A nanobody against a Bradyrhizobium monooxygenase family protein

The surface this nanobody covers has two parts: a largely helical stretch, where small and hydrophobic side chains sit among charged ones, and a neighbouring strand with backbone available for hydrogen bonding. It belongs to an antibiotic biosynthesis monooxygenase family protein from Bradyrhizobium. Every structure and outcome here is computed, and none is measured.

Target: MFLRLYWSRLQPGAWEAVHDLYRRDFSRTNVPGRLGRWVTQDTNDPDCIITVTLWEDQAAIQAWESSEQYARSIVAIRPHLLGSQTVSLCEVKLEYPSGLLQALQQAAERFPLSPA

Starting nanobody: DVQLVESGGGLVQAGGSLGLSCAASGTISSRNFMGWYRQAPGKQREMVATSFNEKILIYADSAKGRFTISRDNAKNTVYLQMNSLKPEDTAVYYCNYLALGRNAEWEDYWGQGTQVTVSS

Predicted complex (target, then binder):
């Protein structure tokens, strides 16, 4: 399983607009192989927003990153950004407790989103 | 690094047409946006049309139905055909290339801009 970290910095005051973009996306999009999504704010820097996603495999990430929905999300957020962005892709090598990520995958299967 | 070479622009009467082109050279990423933004005096720069990779085309509402973006990936060139031009389309038009890096900062390149002036 893989974690994808999207590192971004917002223009001052842009959080409400960006929050609305992410909430709209949560309610409309079922992304194959995406098991979880957290939009986080740095506790020391309120304009630093880190989006963490959990994925079954890299092929699912690549399919998402090649999609129109992904392209439109980038276009929508760009006016609210300040400076550069970075994506880190991490493979989960160790987890505790054992089976935690499998439990999250099973929970995600119980709460499917409506088709867009 | 990426270099952008823009061409086109100029003065046209309302209802007329113009074509813009922008060629990218250098290290071209497999994952990128390439397209057109514009900035009118006293306004913020705004997206007009952009292409993601080679097949996904995205237009601003103001451009839909009048403007057509196309991309020749063999030449790493993006084209903007602008039809039915209005005085409100008067702006400096910028070519934009955004490379989506992995484990590296995303790289954002801009052309020098070309003036488009639409007279009534």
């Amino acid at each position: 399983m893989f974690l994808r970290l999207y590192w971004s910095r917002l223009q001052p005051g842009a959080w409400e607009a960006v929050h609305d973009l992410y909430r709209r996306d949560f309610s409309r999009t079922n992304v194959p192989g995406r098991l979880g999504r957290w939009v986080t704010q740095d506790t020391n820097d309120p304009d630093c927003i880190i989006t963490v996603t959990l994925w079954e495999d890299q092929a699912a990430i690549q399919a998402w990153e090649s999609s129109e929905q992904y392209a439109r999300s980038i276009v929508a957020i760009r006016p609210h950004l300040l400076g550069s962005q970075t994506v880190s892709l991490c493979e989960v090598k160790l987890e505790y407790p054992s089976g935690l990520l499998q439990a999250l995958q099973q929970a995600a299967e119980r709460f499917p989103l409506s088709p867009a | 690094d990426v270099q952008l070479v823009e061409s086109g622009g100029g003065l046209v009467q309302a209802g007329g047409s113009l074509g813009l082109s922008c060629a990218a050279s250098g290290t071209i990423s497999s994952r990128n946006f390439m397209g057109w933004y514009r900035q009118a005096p006293g306004k913020q720069r705004e997206m007009v049309a952009t292409s993601f990779n080679e097949k996904i085309l995205i237009y601003a509402d103001s451009a839909k139905g009048r403007f057509t973006i196309s991309r020749d990936n063999a030449k790493n060139t993006v084209y903007l055909q602008m039809n039915s031009l209005k005085p409100e389309d008067t702006a400096v038009y910028y070519c934009n290339y955004l490379a989506l890096g992995r484990n590296a900062e995303w790289e954002d390149y801009w052309g020098q801009g070309t003036q488009v002036t639409v007279s009534s």

Residues are numbered sequentially along each chain, without an antibody numbering scheme. Mutations are always in the binder. Each round is compared with the parent sequence, the best design so far, and its mutations carry forward only if they improve on it.

Round 1. W106V replaces a CDR3 tryptophan that lies against the target's Y6, I74, Q85 and V87. Predicted affinity matches the parent sequence. Valine keeps the backbone hydrogen bond and contact with Q85, while the binder's L100 shifts from Y70 to Y6 and I74, possibly making up for the missing ring.

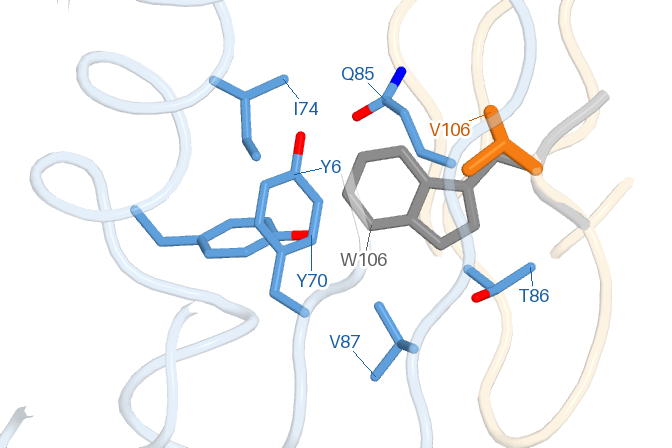
W106V near target Y6, I74, Q85 and V87, with the old side chain gray, the new one orange and target residues blue. The close-ups each come from a single predicted structure, whose polar contacts are dashed; the text counts only contacts that most of the models share.

Round 2. F52G removes a CDR2 ring resting on the target's E65, S66, Y70 and A71. In this variant, the modelled bond with the target is far weaker. Glycine makes no lasting contact, and the binder's I56 and L100 lose S67 and Y70 respectively. A sizeable side chain seems necessary to fill this spot.

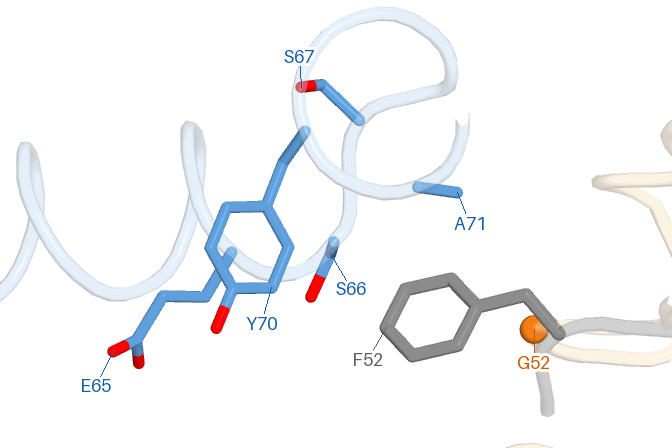
F52G beside target E65, S66, Y70 and A71.

Round 3. L98M changes a CDR3 leucine that leans on the target's R78. The predicted affinity conferred by L98M roughly equals that of the parent sequence. Methionine meets the same arginine, suggesting that either nonpolar side chain can cover it.

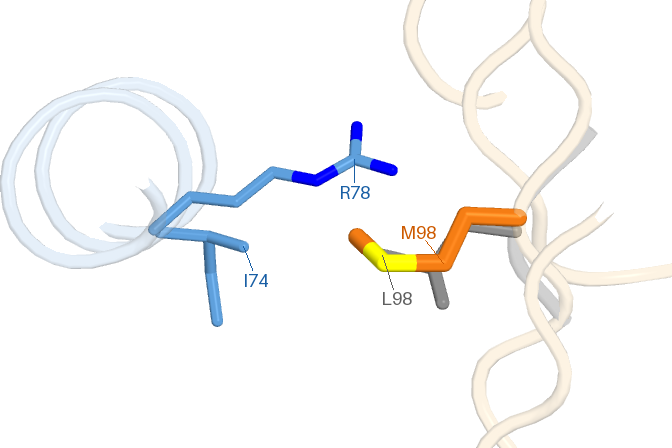
L98M with target I74 and R78.

Round 4. R31K+I56E alters CDR1's R31, which hydrogen bonds to the backbone of target E65, and CDR2's I56, which touches S67 and E68. The pair makes predicted binding much weaker. The nanobody docks differently, with salt bridges from K31 to E68 and from E56 to R72. These apparently cannot replace the original fit, though this round cannot separate the mutations.

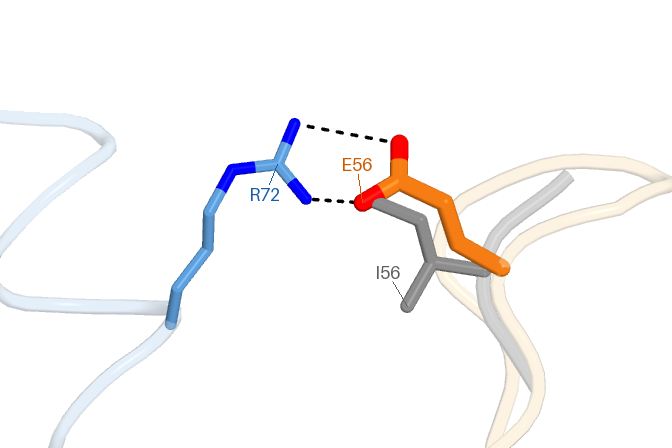
I56E near target R72, with the old binder laid onto the new pose.

Round 5. F33D swaps out a CDR1 ring that covers the target's A71, I74 and V75. Binding after F33D is predicted to be far weaker. No reliable docking emerges, so new contacts cannot be read. Burying a charge against this nonpolar patch is probably too costly.

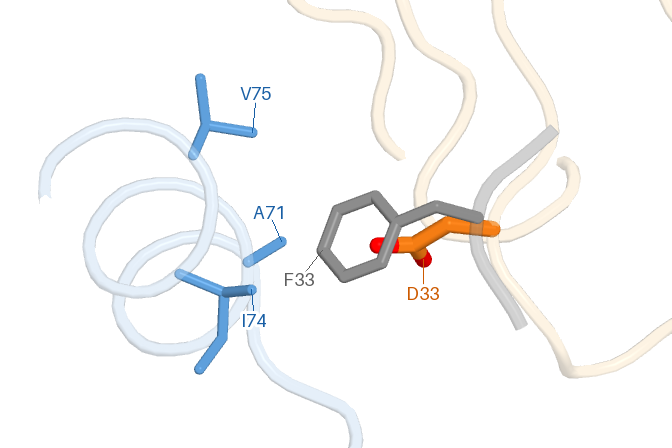
F33D near target A71, I74 and V75, with the variant laid onto the earlier design's pose.

Round 6. I58L reshapes a CDR2 side chain touching the target's A71, R72 and V75. The variant's computed affinity is level with the parent sequence. Leucine keeps those contacts and adds E68, so a similarly sized hydrophobe appears to serve equally well.

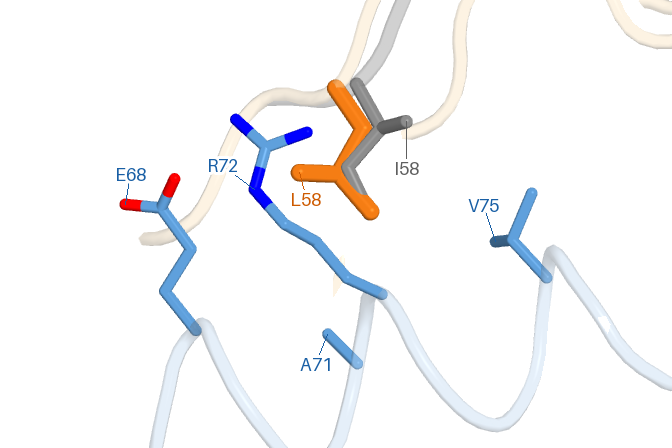
I58L among target E68, A71, R72 and V75.

Round 7. R102F replaces a CDR3 arginine that forms a salt bridge with target E65 and touches L89. The modelled interaction is about as strong as before. Phenylalanine only grazes V87 and L89, which suggests the salt bridge is dispensable.

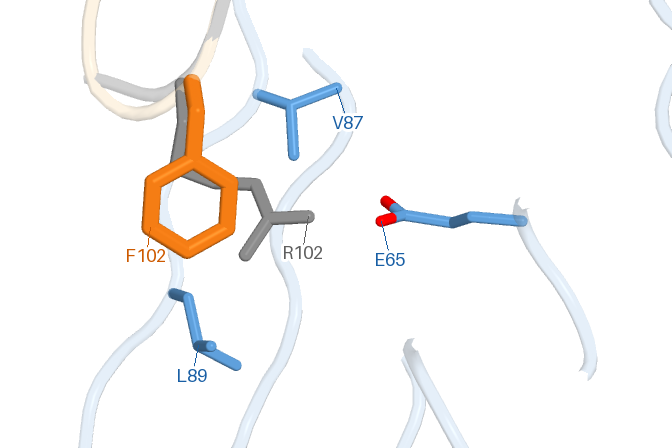
R102F near target E65, V87 and L89.

Round 8. F52Y+N96A adds a hydroxyl to the ring beside target Y70 and A71, and removes a CDR3 asparagine that hydrogen bonds to R78. Predicted affinity about equals that of the parent sequence. Y52 gains a hydrogen bond to the E65 backbone, while A96 makes no stable contact and the binder's framework Y37 also lets go of R78. Gain and loss may cancel, or both may be small.

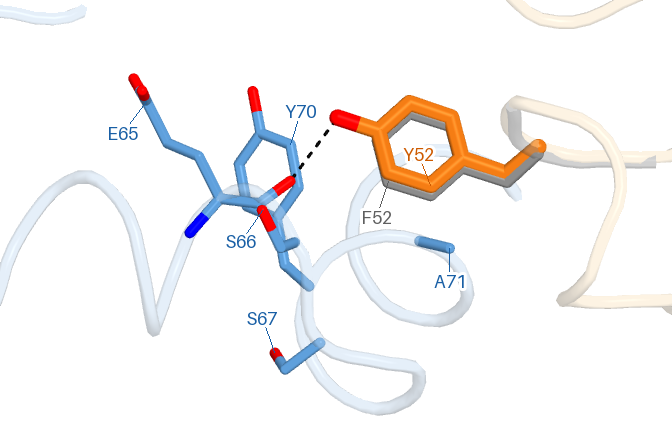
F52Y with target E65, S66, Y70 and A71.

Round 9. E105P changes a CDR3 glutamate that rests against the target's S84. It makes predicted binding stronger, and the variant becomes the parent sequence. Proline only brushes S84, Q85 and T86, so contacts do not explain the gain. It may stiffen the loop where the binder's N103 and W106 pair with the target's strand.

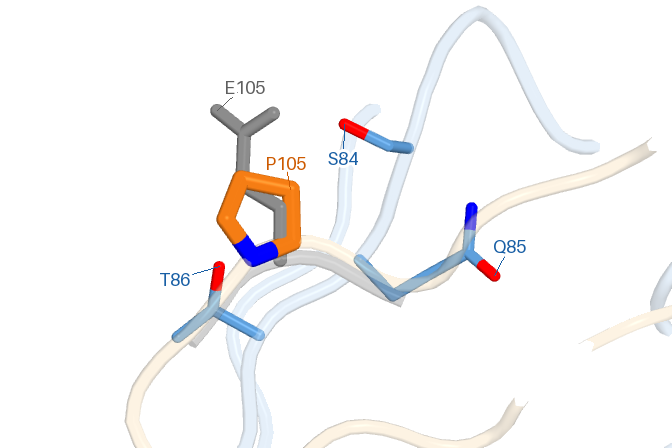
E105P alongside target S84, Q85 and T86.

Round 10. F52L+I56V trims two CDR2 residues, the first touching target Y70 and A71, the second S67 and E68. Binding afterwards is computed to be about the same. Both keep their partners and L52 also reaches S66, although the binder's L100 loses Y70. Position 52 apparently need not be aromatic.

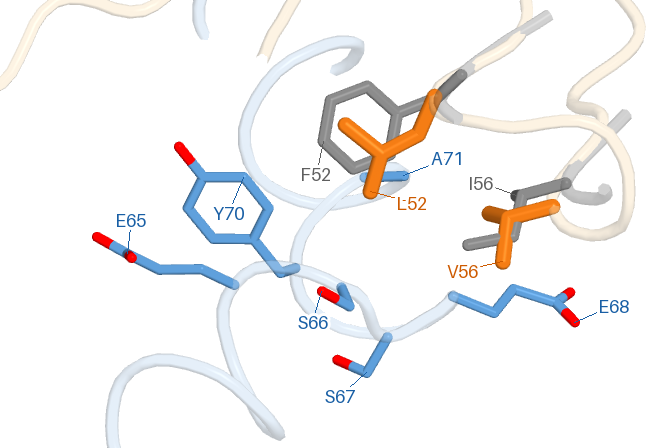
F52L+I56V against target S66, S67, E68, Y70 and A71.

Round 11. L57F+D108L changes a CDR2 leucine that skims target R72 and a CDR3 aspartate salt-bridged to R78. The variant's predicted affinity stays close to the parent sequence. F57 and L108 make only glancing contact with those arginines. Unless the mutations offset each other, this salt bridge also contributes little.

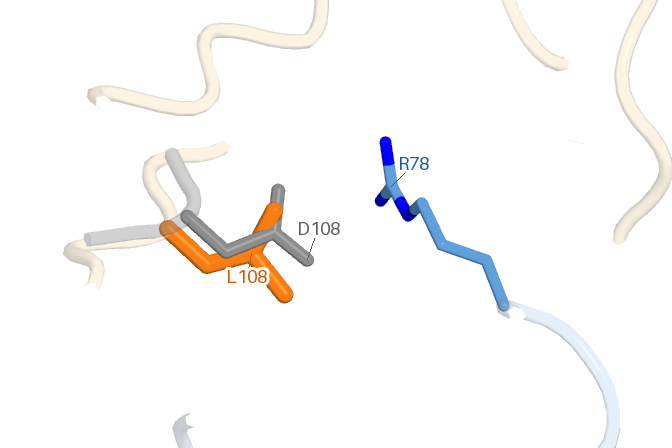
D108L next to target R78.

Round 12. W106A cuts back the tryptophan lying on target Y6, I74, Q85 and V87. In the model, the variant holds about as tightly as the parent sequence. Alanine's backbone hydrogen bonds to Q85 and S84, and among other shifts the binder's R31 gains a salt bridge to E65. As with valine, the backbone seems to matter more than the ring.

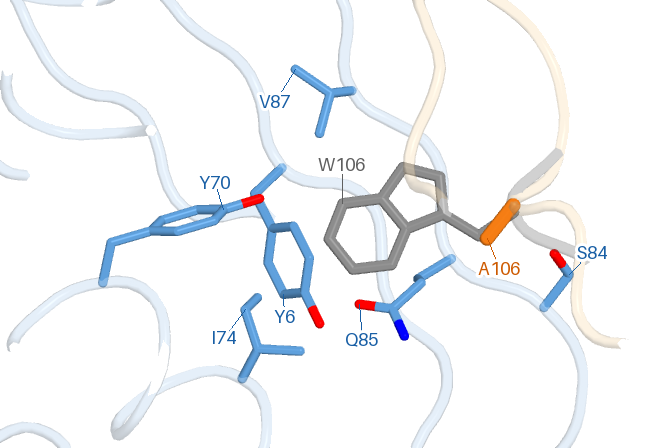
W106A with target Y6, I74, S84, Q85 and V87.

Round 13. R31K+G101S changes the arginine bonded to the backbone of target E65 and a CDR3 glycine at the fringe of V87. Expected affinity is on a par with the parent sequence. Lysine keeps the hydrogen bond, and serine remains peripheral. R31K being tolerated here points to I56E as the likelier problem in round 4.

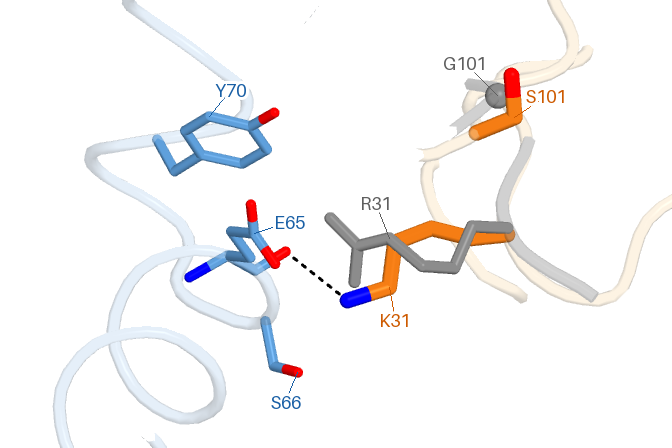
R31K+G101S, with target E65, S66 and Y70 drawn.

Round 14. I58P replaces the isoleucine now touching target A71 and R72. It makes predicted binding weaker. Proline keeps only R72, and the binder's I56 loses S67 and E68, a loss that new contacts elsewhere do not offset. Unlike leucine, proline probably distorts this part of CDR2.

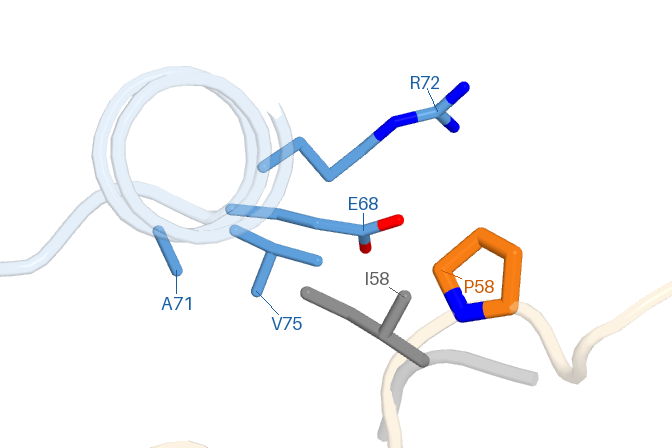
I58P near target E68, A71, R72 and V75.

Round 15. F52Y+R102F changes the ring on target Y70 and A71 and the arginine that meets E65 and L89. Binding after these mutations is predicted to be essentially the same. Y52 hydrogen bonds to the E65 backbone, F102 touches L89, and the binder's R31 trades its hydrogen bond for a salt bridge with E65. The exchanges seem to balance.

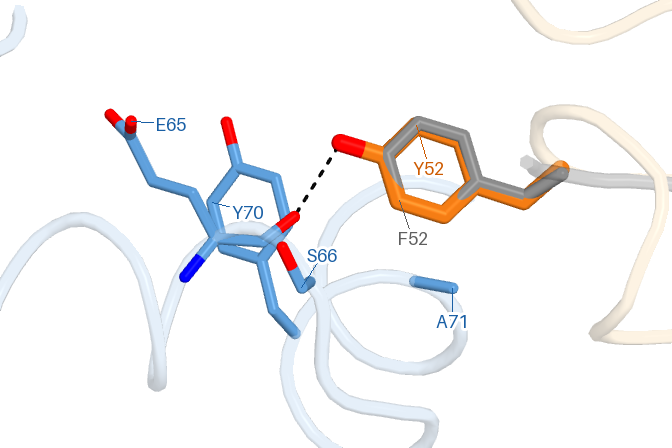
F52Y beside target E65, S66, Y70 and A71.

Round 16. F52Y+R102Y puts tyrosine at both positions, again replacing the ring on target Y70 and A71 and the arginine at E65 and L89. Predicted affinity rises, and this variant becomes the parent sequence. Y52 and R31 behave as in round 15, but Y102 hydrogen bonds to E65 and nestles against E65, V87 and L89. Only its hydroxyl distinguishes the two variants, so that group likely brings the gain. Whether it needs Y52 is untested.

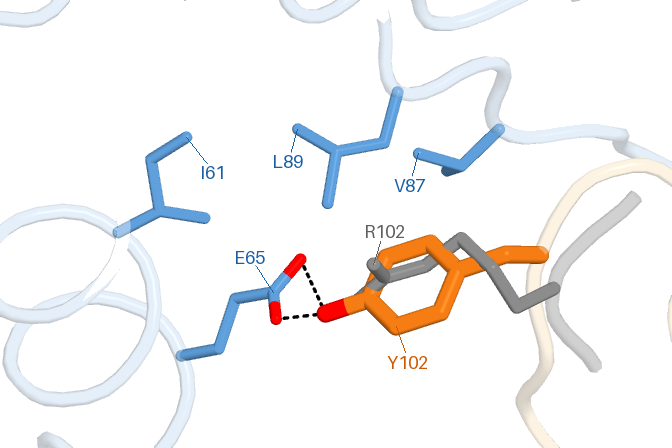
R102Y among target I61, E65, V87 and L89.

Round 17. F33M+I56V changes the ring over target A71, I74 and V75 and the isoleucine beside S67 and E68. The modelled interaction is weaker than in the parent sequence. Methionine reaches the same patch, but V56 loses S67, and the binder's I58 and L100 lose V75 and Y70 respectively. Since I56V was tolerated in round 10, losing the rigid ring is the likelier cause, though F33M is not tested alone.

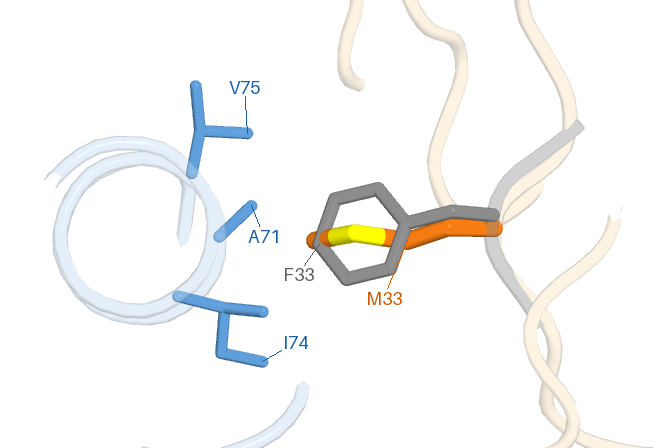
F33M over target A71, I74 and V75.

Round 18. G101I adds bulk to the glycine at the edge of target V87. Computed affinity about equals that of the parent sequence. Isoleucine hardly reaches V87 either, so this position probably lies outside the working interface.

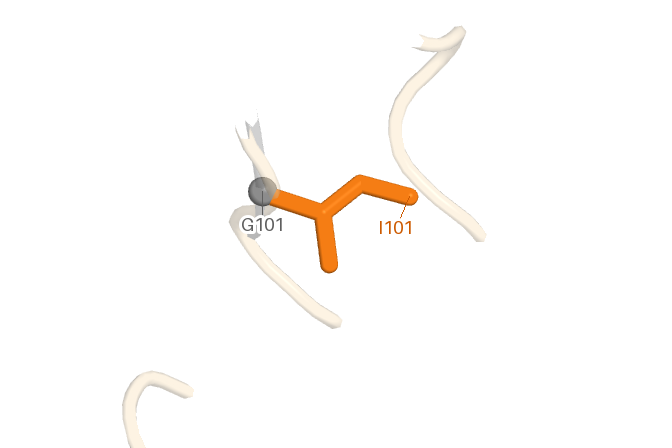
G101I, with no target residue close enough to be drawn.

The best design overall is the one from round 16, carrying F52Y+R102Y+E105P. It is predicted to bind more strongly than the starting nanobody, with a confidently modelled interface.

Final nanobody: DVQLVESGGGLVQAGGSLGLSCAASGTISSRNFMGWYRQAPGKQREMVATSYNEKILIYADSAKGRFTISRDNAKNTVYLQMNSLKPEDTAVYYCNYLALGYNAPWEDYWGQGTQVTVSS

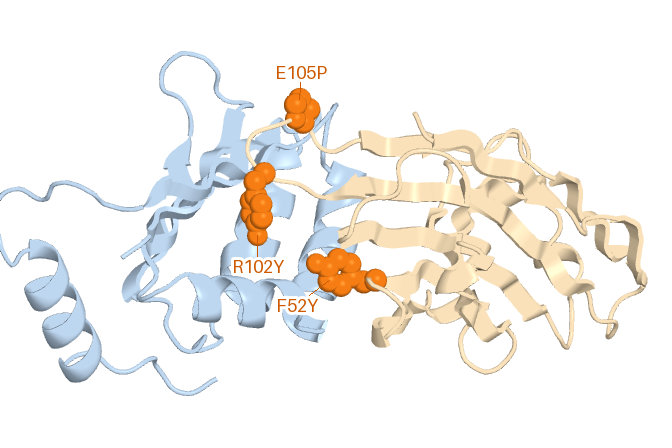
The final complex, with the target pale blue, the binder pale orange and side chains that differ from the start as orange spheres.

What does this target want from a binder? The predictions favor hydrophobic cover for its helical face, around Y70, A71, I74 and V75. That means phenylalanine at binder position 33, a substantial side chain such as tyrosine, phenylalanine or leucine at 52, isoleucine or leucine at 58, and a nonpolar residue at 56.

Along the target's strand, they favor backbone pairing through binder positions 103 and 106, proline at 105, and a tyrosine at 102 that links E65 to V87 and L89. The side chains at 101 and 106 have latitude, and neither the salt bridge from 102 nor the one from 108 appears essential. The changes to avoid, by these predictions, are aspartate at 33, glycine at 52 and proline at 58, and probably also glutamate at 56 and methionine at 33.